# A minibinder for a Vibrio DUF1488 family protein

The target is a DUF1488 family protein from Vibrio. Its site spans strands, loops and a short stretch of helix, and mixes acidic side chains with basic, polar and aromatic ones.

Target sequence: MEVDAWDFSESEFWYKQNLDALMFDAEYDGDRYTFAIPVGVINDHFGTDDSKEDAFDNYQENIGDFQDMAARFASDVESDDETPHYFIGSDDFSDYF

Starting binder, 86 residues: MSKEEELEKLKKEIDDVTDDIQDKISDLMFLIRKAIRQLAEESSEKDKAIIAYVSGIAIEKLYNKIIERFQELYEKVKEYLKVALQ

Folding the sequences together gives this model.
């Protein structure tokens, strides 16, 4: 996948209960893809309290950096067939953020 | 399996179905926006008809799957409540 071909202009974000993760989506080549990042991974990076509210604030305040990370990660990693198509764990977050 | 263990298993199943419904609704909303965008951008009446036909099939399939998952959710919630009252 080409990093510059990702379209985040209509991206939304939400919480996925069973993953304890922040989810967001994007378009590539006319298809929708979803990304999952555990709340704890986000909050550990930013040094904030371990809450979903803090993770969502960190995401919204740095949304461009999260989108750049997602596009670069998706260029190196094959998507799953079902949601979440990309799962960005602690090591991946450290490598790509 | 104890009552508490059965309730926890059912709660996890309900959470899984709920998460799936949320994702599928987001997919449906995306397909609708995509169809509207493609029709607005296309000037060819033949190509508009193709877009409308293909989009209509995809939207209908996803809508029907969402309805099925809501039925499953309802059945799992009924089972949870039944077990909780034992």
């Amino acid at each position: 996948m080409e990093v510059d071909a990702w379209d985040f202009s209509e991206s939304e974000f939400w919480y996925k209960q069973n993953l304890d993760a922040l989810m967001f989506d994007a378009e590539y080549d006319g298809d929708r893809y979803t990304f999952a990042i555990p709340v704890g991974v986000i909050n550990d990076h930013f040094g904030t309290d371990d809450s979903k509210e803090d993770a969502f604030d960190n995401y919204q305040e740095n949304i461009g950096d999260f989108q750049d990370m997602a596009a670069r990660f998706a260029s190196d990693v094959e998507s799953d067939d079902e949601t979440p198509h990309y799962f960005i764990g602690s090591d991946d977050f450290s490598d790509y953020f | 399996m104890s009552k508490e263990e059965e309730l926890e298993k059912l709660k996890k199943e309900i959470d899984d179905v709920t998460d799936d419904i949320q994702d599928k609704i987001s997919d449906l909303m995306f397909l609708i926006r995509k169809a509207i965008r493609q029709l607005a951008e296309e000037s060819s009446e033949k190509d508009k008809a193709i877009i409308a036909y293909v989009s209509g099939i995809a939207i209908e399939k996803l809508y029907n799957k969402i309805i099925e998952r809501f039925q499953e959710l309802y059945e799992k919630v009924k089972e949870y409540l039944k077990v909780a009252l034992q």

Structures and outcomes alike are computed: prediction, not experiment, decides each comparison. All mutations lie in the binder's first helix, and each variant is built from the running best and compared with it.

## R37N

Binder Arg37 becomes a shorter, neutral asparagine. The starting design has no reliable placement on the target, so the arginine's partners are unknown. The prediction flags a possible affinity loss. The variant is also unplaced, leaving no contacts to explain the result, and the starting design stays.

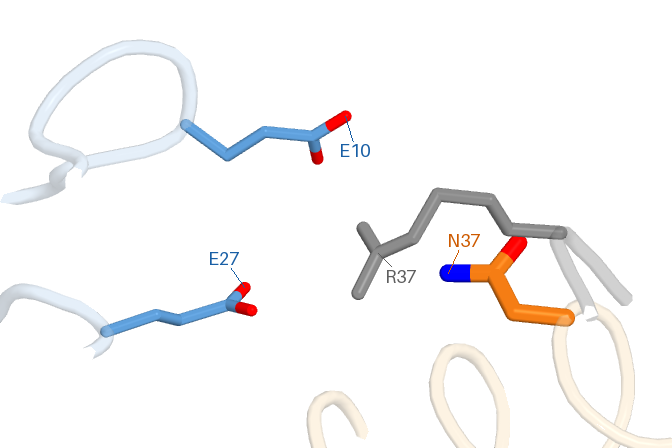
R37N near target Glu10 and Glu27, with the old side chain gray, the new one orange and target residues blue. The close-ups each come from a single predicted structure, whose polar contacts are dashed; a bond that most other predictions lack is treated as absent in the text.

## D27E and L39A

Binder Asp27 lengthens to glutamate and Leu39 shrinks to alanine; neither has known partners. This variant gains predicted affinity and becomes the running best. Binder Glu27 rests against target Arg32, while Ala39 makes no consistent contact. The longer acid may reach the arginine more easily, but the two mutations cannot be separated.

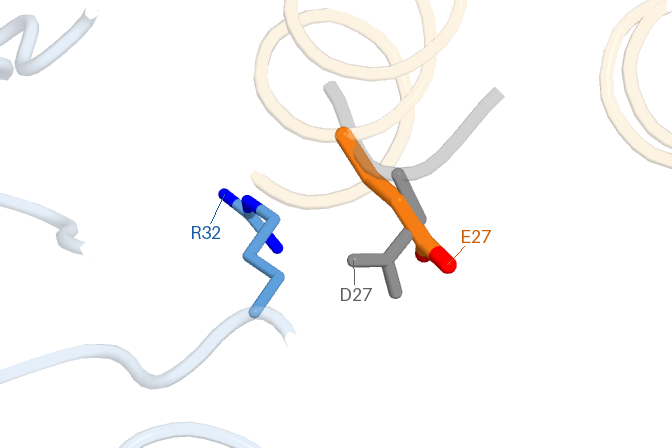
D27E beside target Arg32.

## E27I and F30R

Isoleucine replaces binder Glu27, which meets target Arg32, and arginine replaces Phe30, which lies against target Glu27 and Arg32. Together they greatly weaken predicted binding. No dependable pose remains, possibly because an acid is removed and a positive charge added beside the target's arginine.

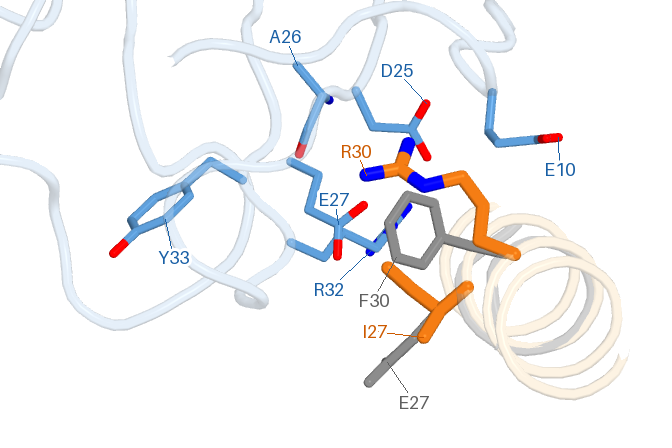
F30R and E27I overlaid on the earlier pose, near target Asp25, Glu27 and Arg32.

## D23R and F30E

Binder Asp23, which hydrogen-bonds to target Trp14 and forms a salt bridge with Lys16, becomes arginine. Binder Phe30, against target Glu27 and Arg32, becomes glutamate. The pair is flagged for a possible loss of predicted affinity. Its placement is uncertain, but either change could bring like charges together: Arg23 with target Lys16, or Glu30 with target Glu27.

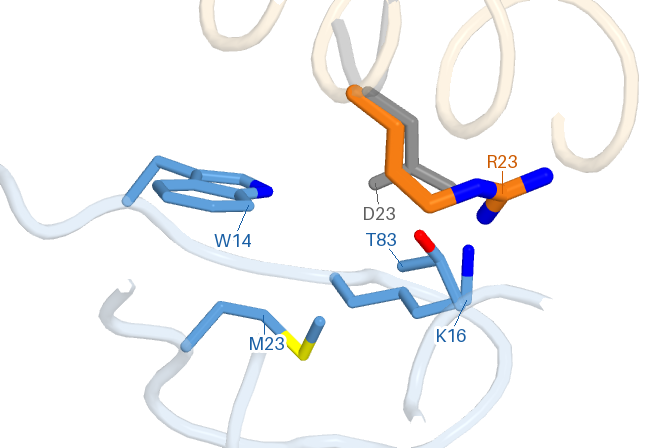
D23R overlaid on the earlier pose, near target Trp14, Lys16, Met23 and Thr83.

## D23R and S26M

Arginine again replaces binder Asp23, the partner of target Trp14 and Lys16, while methionine replaces binder Ser26, which also touches Trp14. The variant loses much of its predicted affinity and has no settled pose. Charge reversal and crowding beside the tryptophan are both plausible causes.

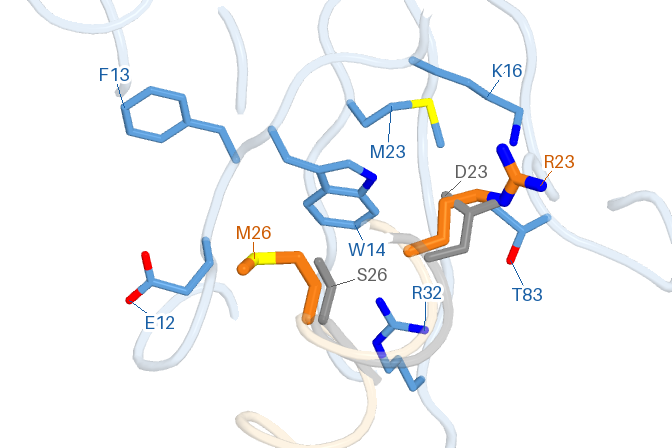
D23R and S26M overlaid on the earlier pose, near target Glu12, Trp14 and Lys16.

## D15L and Q22N

Binder Asp15, grazing target Gln17 and Asn18, becomes leucine; binder Gln22, grazing target Tyr15 and Gln17, becomes asparagine. The pair strengthens modelled binding and is carried forward. Leu15 packs against target Gln17, while Asn22 only brushes target Trp14 and Tyr15. The added packing may be responsible, although neither mutation is tested alone.

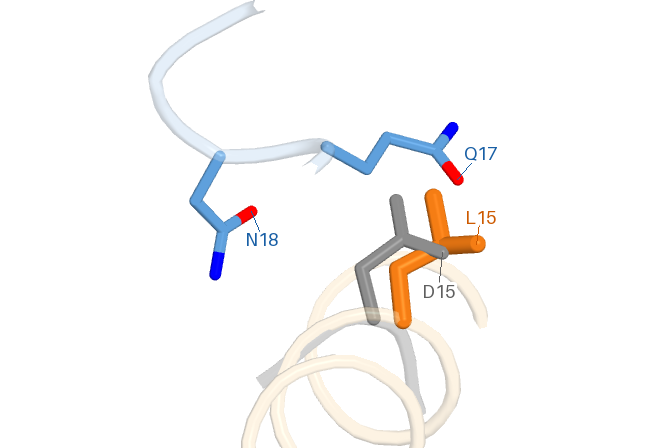
D15L beside target Gln17 and Asn18.

## D23M and F30Y

Methionine replaces binder Asp23, which bonds to target Trp14 and Lys16, and binder Phe30 acquires a hydroxyl beside target Glu27 and Arg32. The prediction flags a possible large affinity loss, with no trustworthy pose. Methionine cannot form the aspartate's salt bridge, a likely cost, though tyrosine may also contribute.

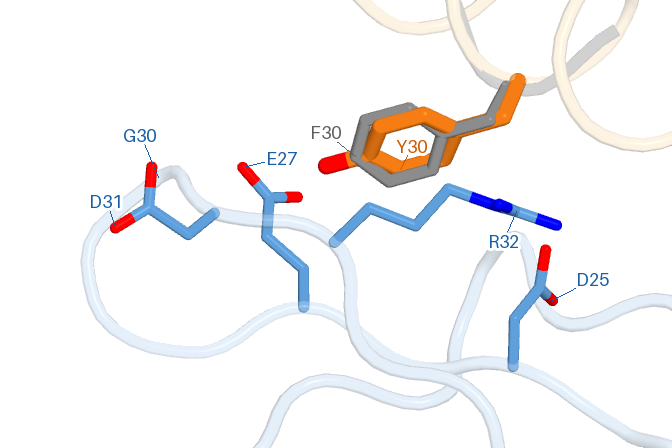
F30Y overlaid on the earlier pose, near target Glu27, Asp31 and Arg32.

## D16S and D19T

Binder Asp16, hydrogen-bonded to target Asn18, becomes serine, and binder Asp19 becomes threonine. Asp19 nestles against target Lys16, Gln17 and Asn18, hydrogen-bonding to the backbone of the last two and to the Asn18 side chain. The variant's predicted affinity falls sharply, and its placement becomes uncertain. Short hydroxyl side chains probably cannot reproduce the network that the carboxylates support.

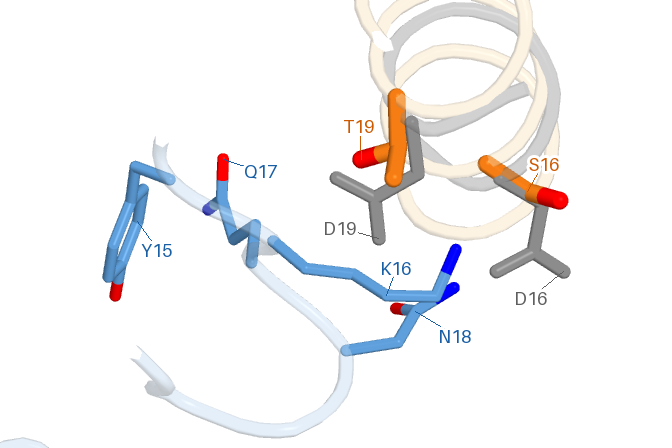
D19T and D16S overlaid on the earlier pose, near target Lys16, Gln17 and Asn18.

## S26P

Binder Ser26, resting on target Trp14, becomes proline. S26P greatly strengthens predicted binding and joins the running best. Pro26 contacts target Glu12 as well as Trp14. Proline usually strains a helix because it lacks a backbone amide hydrogen, but here its compact ring may fit well against the tryptophan, or favor a useful bend.

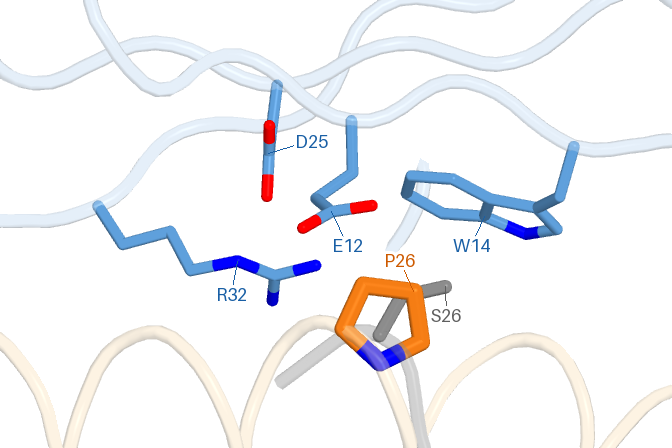
S26P among target Glu12, Trp14, Asp25 and Arg32.

## F30W

Binder Phe30, against target Glu27 and Arg32, grows to tryptophan. The prediction suggests about the same affinity, and phenylalanine stays. Trp30 hydrogen-bonds to target Glu27 and lies against Asp31 and Arg32. The position apparently accepts a larger ring, and the new hydrogen bond may merely replace one made with water.

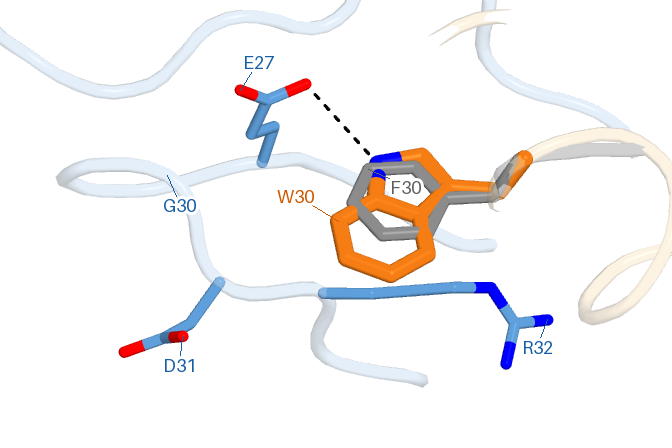
F30W beside target Glu27, Gly30, Asp31 and Arg32.

## P26S and R37M

Binder Pro26, touching target Glu12 and Trp14, reverts to serine, while binder Arg37, salt-bridged to target Glu27, becomes methionine. The variant suffers a large loss of computed affinity. Ser26 retains only target Trp14, and Met37 scarcely reaches target Glu10. New packing of binder Arg33 against target Glu12 and a salt bridge from binder Lys34 to target Glu27 do not compensate. Given the S26P result, removing proline probably explains much of the loss.

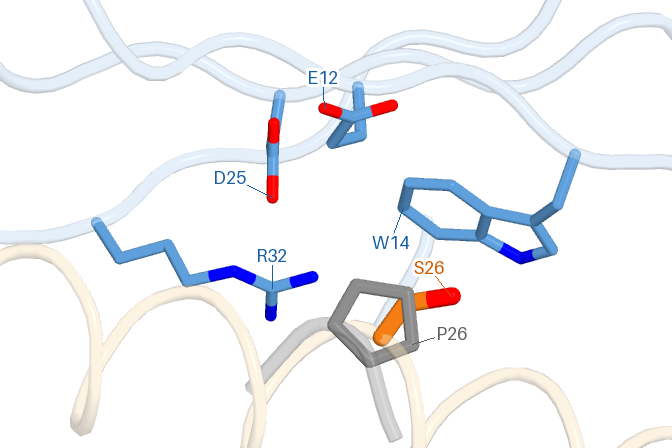
P26S among target Glu12, Trp14, Asp25 and Arg32.

## P26L

Leucine replaces binder Pro26 against target Glu12 and Trp14. P26L greatly weakens modelled binding, although leucine touches both residues. Elsewhere, binder Asp23, Glu27 and Phe30 gain interactions with target Thr83, Arg32 and Asp31, respectively, while binder Leu15 loses target Gln17 and binder Asp19 loses packing and a hydrogen bond with target Asn18. The helix seems to shift, suggesting that proline's shape matters more than hydrophobicity alone.

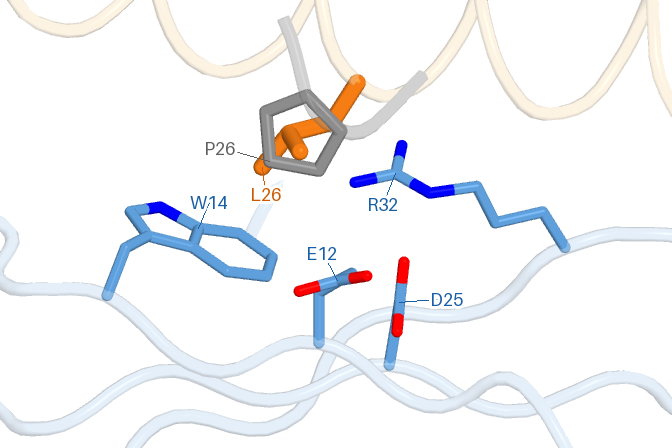
P26L among target Glu12, Trp14, Asp25 and Arg32.

## F30H and R37Y

Histidine replaces binder Phe30 beside target Glu27 and Arg32, and tyrosine replaces binder Arg37, the salt-bridge partner of that glutamate. The computed result flags a possible affinity loss. His30 keeps both neighbors and hydrogen-bonds to target Glu27, while Tyr37 hydrogen-bonds to target Glu10. These bonds may not repay the lost salt bridge and phenyl ring.

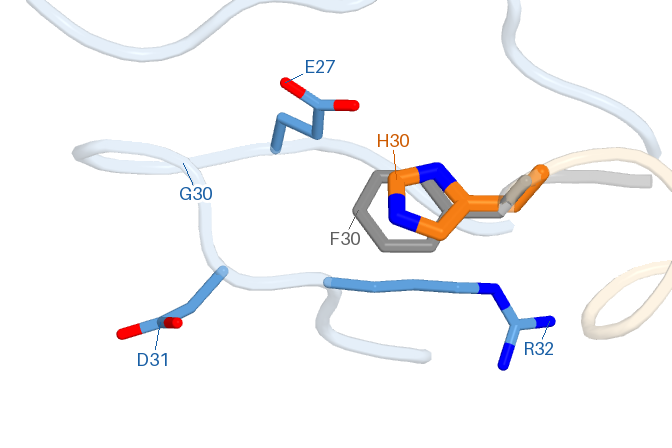
F30H beside target Glu27, Gly30, Asp31 and Arg32.

## D19L and F30W

Binder Asp19, hydrogen-bonded to target Gln17 and Asn18, becomes leucine, and binder Phe30, against target Glu27 and Arg32, becomes tryptophan. The variant loses a great deal of predicted affinity. Trp30 keeps those neighbors, but Leu19 merely rests on target Asn18. Binder Leu15 loses its packing, and Asp16 and Asp23 their hydrogen bonds, despite new contacts with target Thr83, Glu12 and Glu10. Since F30W alone is neutral, D19L is the likely cause: leucine's side chain cannot accept hydrogen bonds.

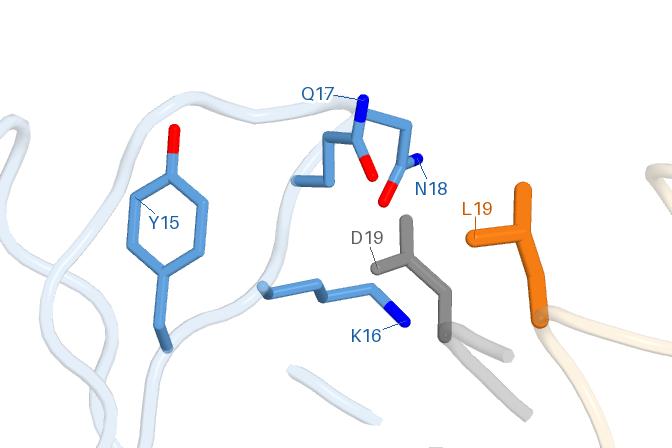
D19L beside target Tyr15, Lys16, Gln17 and Asn18.

## L15I and F30D

Binder Leu15, against target Gln17, becomes isoleucine, and binder Phe30, against target Glu27 and Arg32, becomes aspartate. The pair severely weakens predicted binding and leaves no reliable pose. Aspartate may repel target Glu27 while giving up ring packing, and beta-branched isoleucine may suit the helix less well.

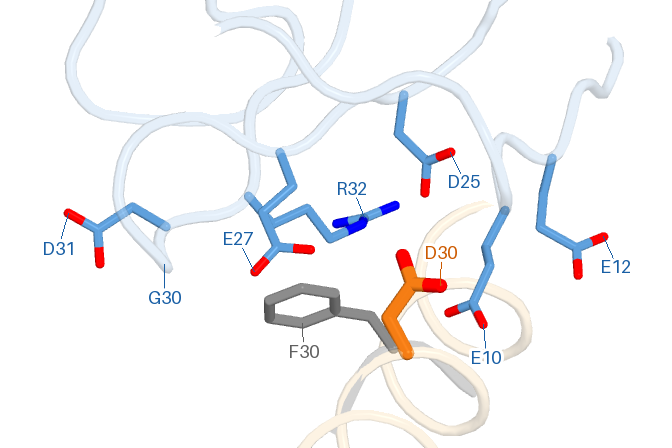
F30D overlaid on the earlier pose, near target Asp25, Glu27, Asp31 and Arg32.

## D19N and P26Y

Asparagine replaces binder Asp19 at target Lys16, Gln17 and Asn18, and tyrosine replaces binder Pro26 at target Glu12 and Trp14. The prediction points to a possible steep drop in affinity, with the pose unresolved. The amide gives up a charge and an acceptor oxygen, and tyrosine is much bulkier than proline; either could disrupt the fit.

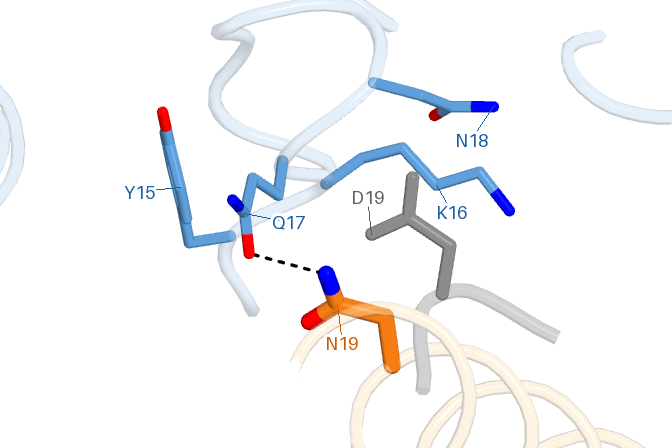
D19N beside target Tyr15, Lys16, Gln17 and Asn18.

## F30A and R33H

Binder Phe30, against target Glu27 and Arg32, becomes alanine. Histidine replaces binder Arg33, which forms salt bridges with target Glu10 and Glu12 and hydrogen-bonds to the Glu10 backbone. The variant loses predicted affinity. Ala30 only skims target Arg32, and His33 keeps just the packing against target Glu10. Lost ring surface and lost charge pairing may both contribute.

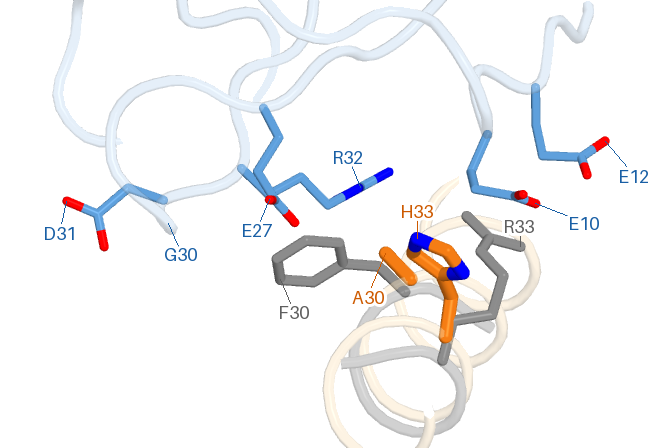
R33H and F30A near target Glu10, Glu12, Glu27 and Arg32.

## The design with D15L, Q22N, S26P, D27E and L39A

The overall best is the S26P variant, which also carries D27E, L39A, D15L and Q22N. It is predicted to bind far better than the start, through a confidently modelled interface.

Final sequence: MSKEEELEKLKKEILDVTDDINDKIPELMFLIRKAIRQAAEESSEKDKAIIAYVSGIAIEKLYNKIIERFQELYEKVKEYLKVALQ

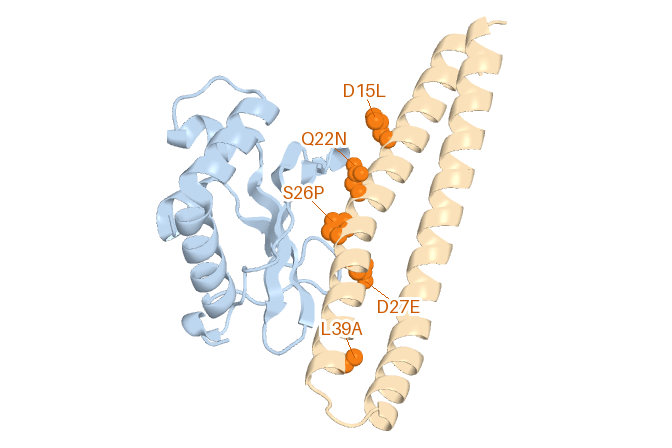
The final complex, with the target pale blue, the binder pale orange and side chains that differ from the start as orange spheres.

## What the target wants from a binder

The predictions favor one helical face with acids toward one end, rings in the middle and bases toward the other. Binder Asp19 hydrogen-bonds to the backbone of target Gln17 and Asn18, supported by binder Leu15 and Asp16. Binder Asp23 engages target Trp14 and Lys16.

In the middle, proline at binder position 26, against target Glu12 and Trp14, has the clearest support from single mutations. Binder Glu27 meets target Arg32, and position 30 takes phenylalanine or tryptophan about equally well. Farther along, binder Arg33 pairs with target Glu10 and Glu12, Lys34 reaches the target Gly30 backbone, and Arg37 pairs with target Glu27.

The predictions disfavor replacing binder Pro26 or Arg37, or making position 19 hydrophobic. With the caution owed to paired mutations, they also argue against removing the acids at 16, 19 and 23, replacing Arg33, or putting a small or charged side chain at 30.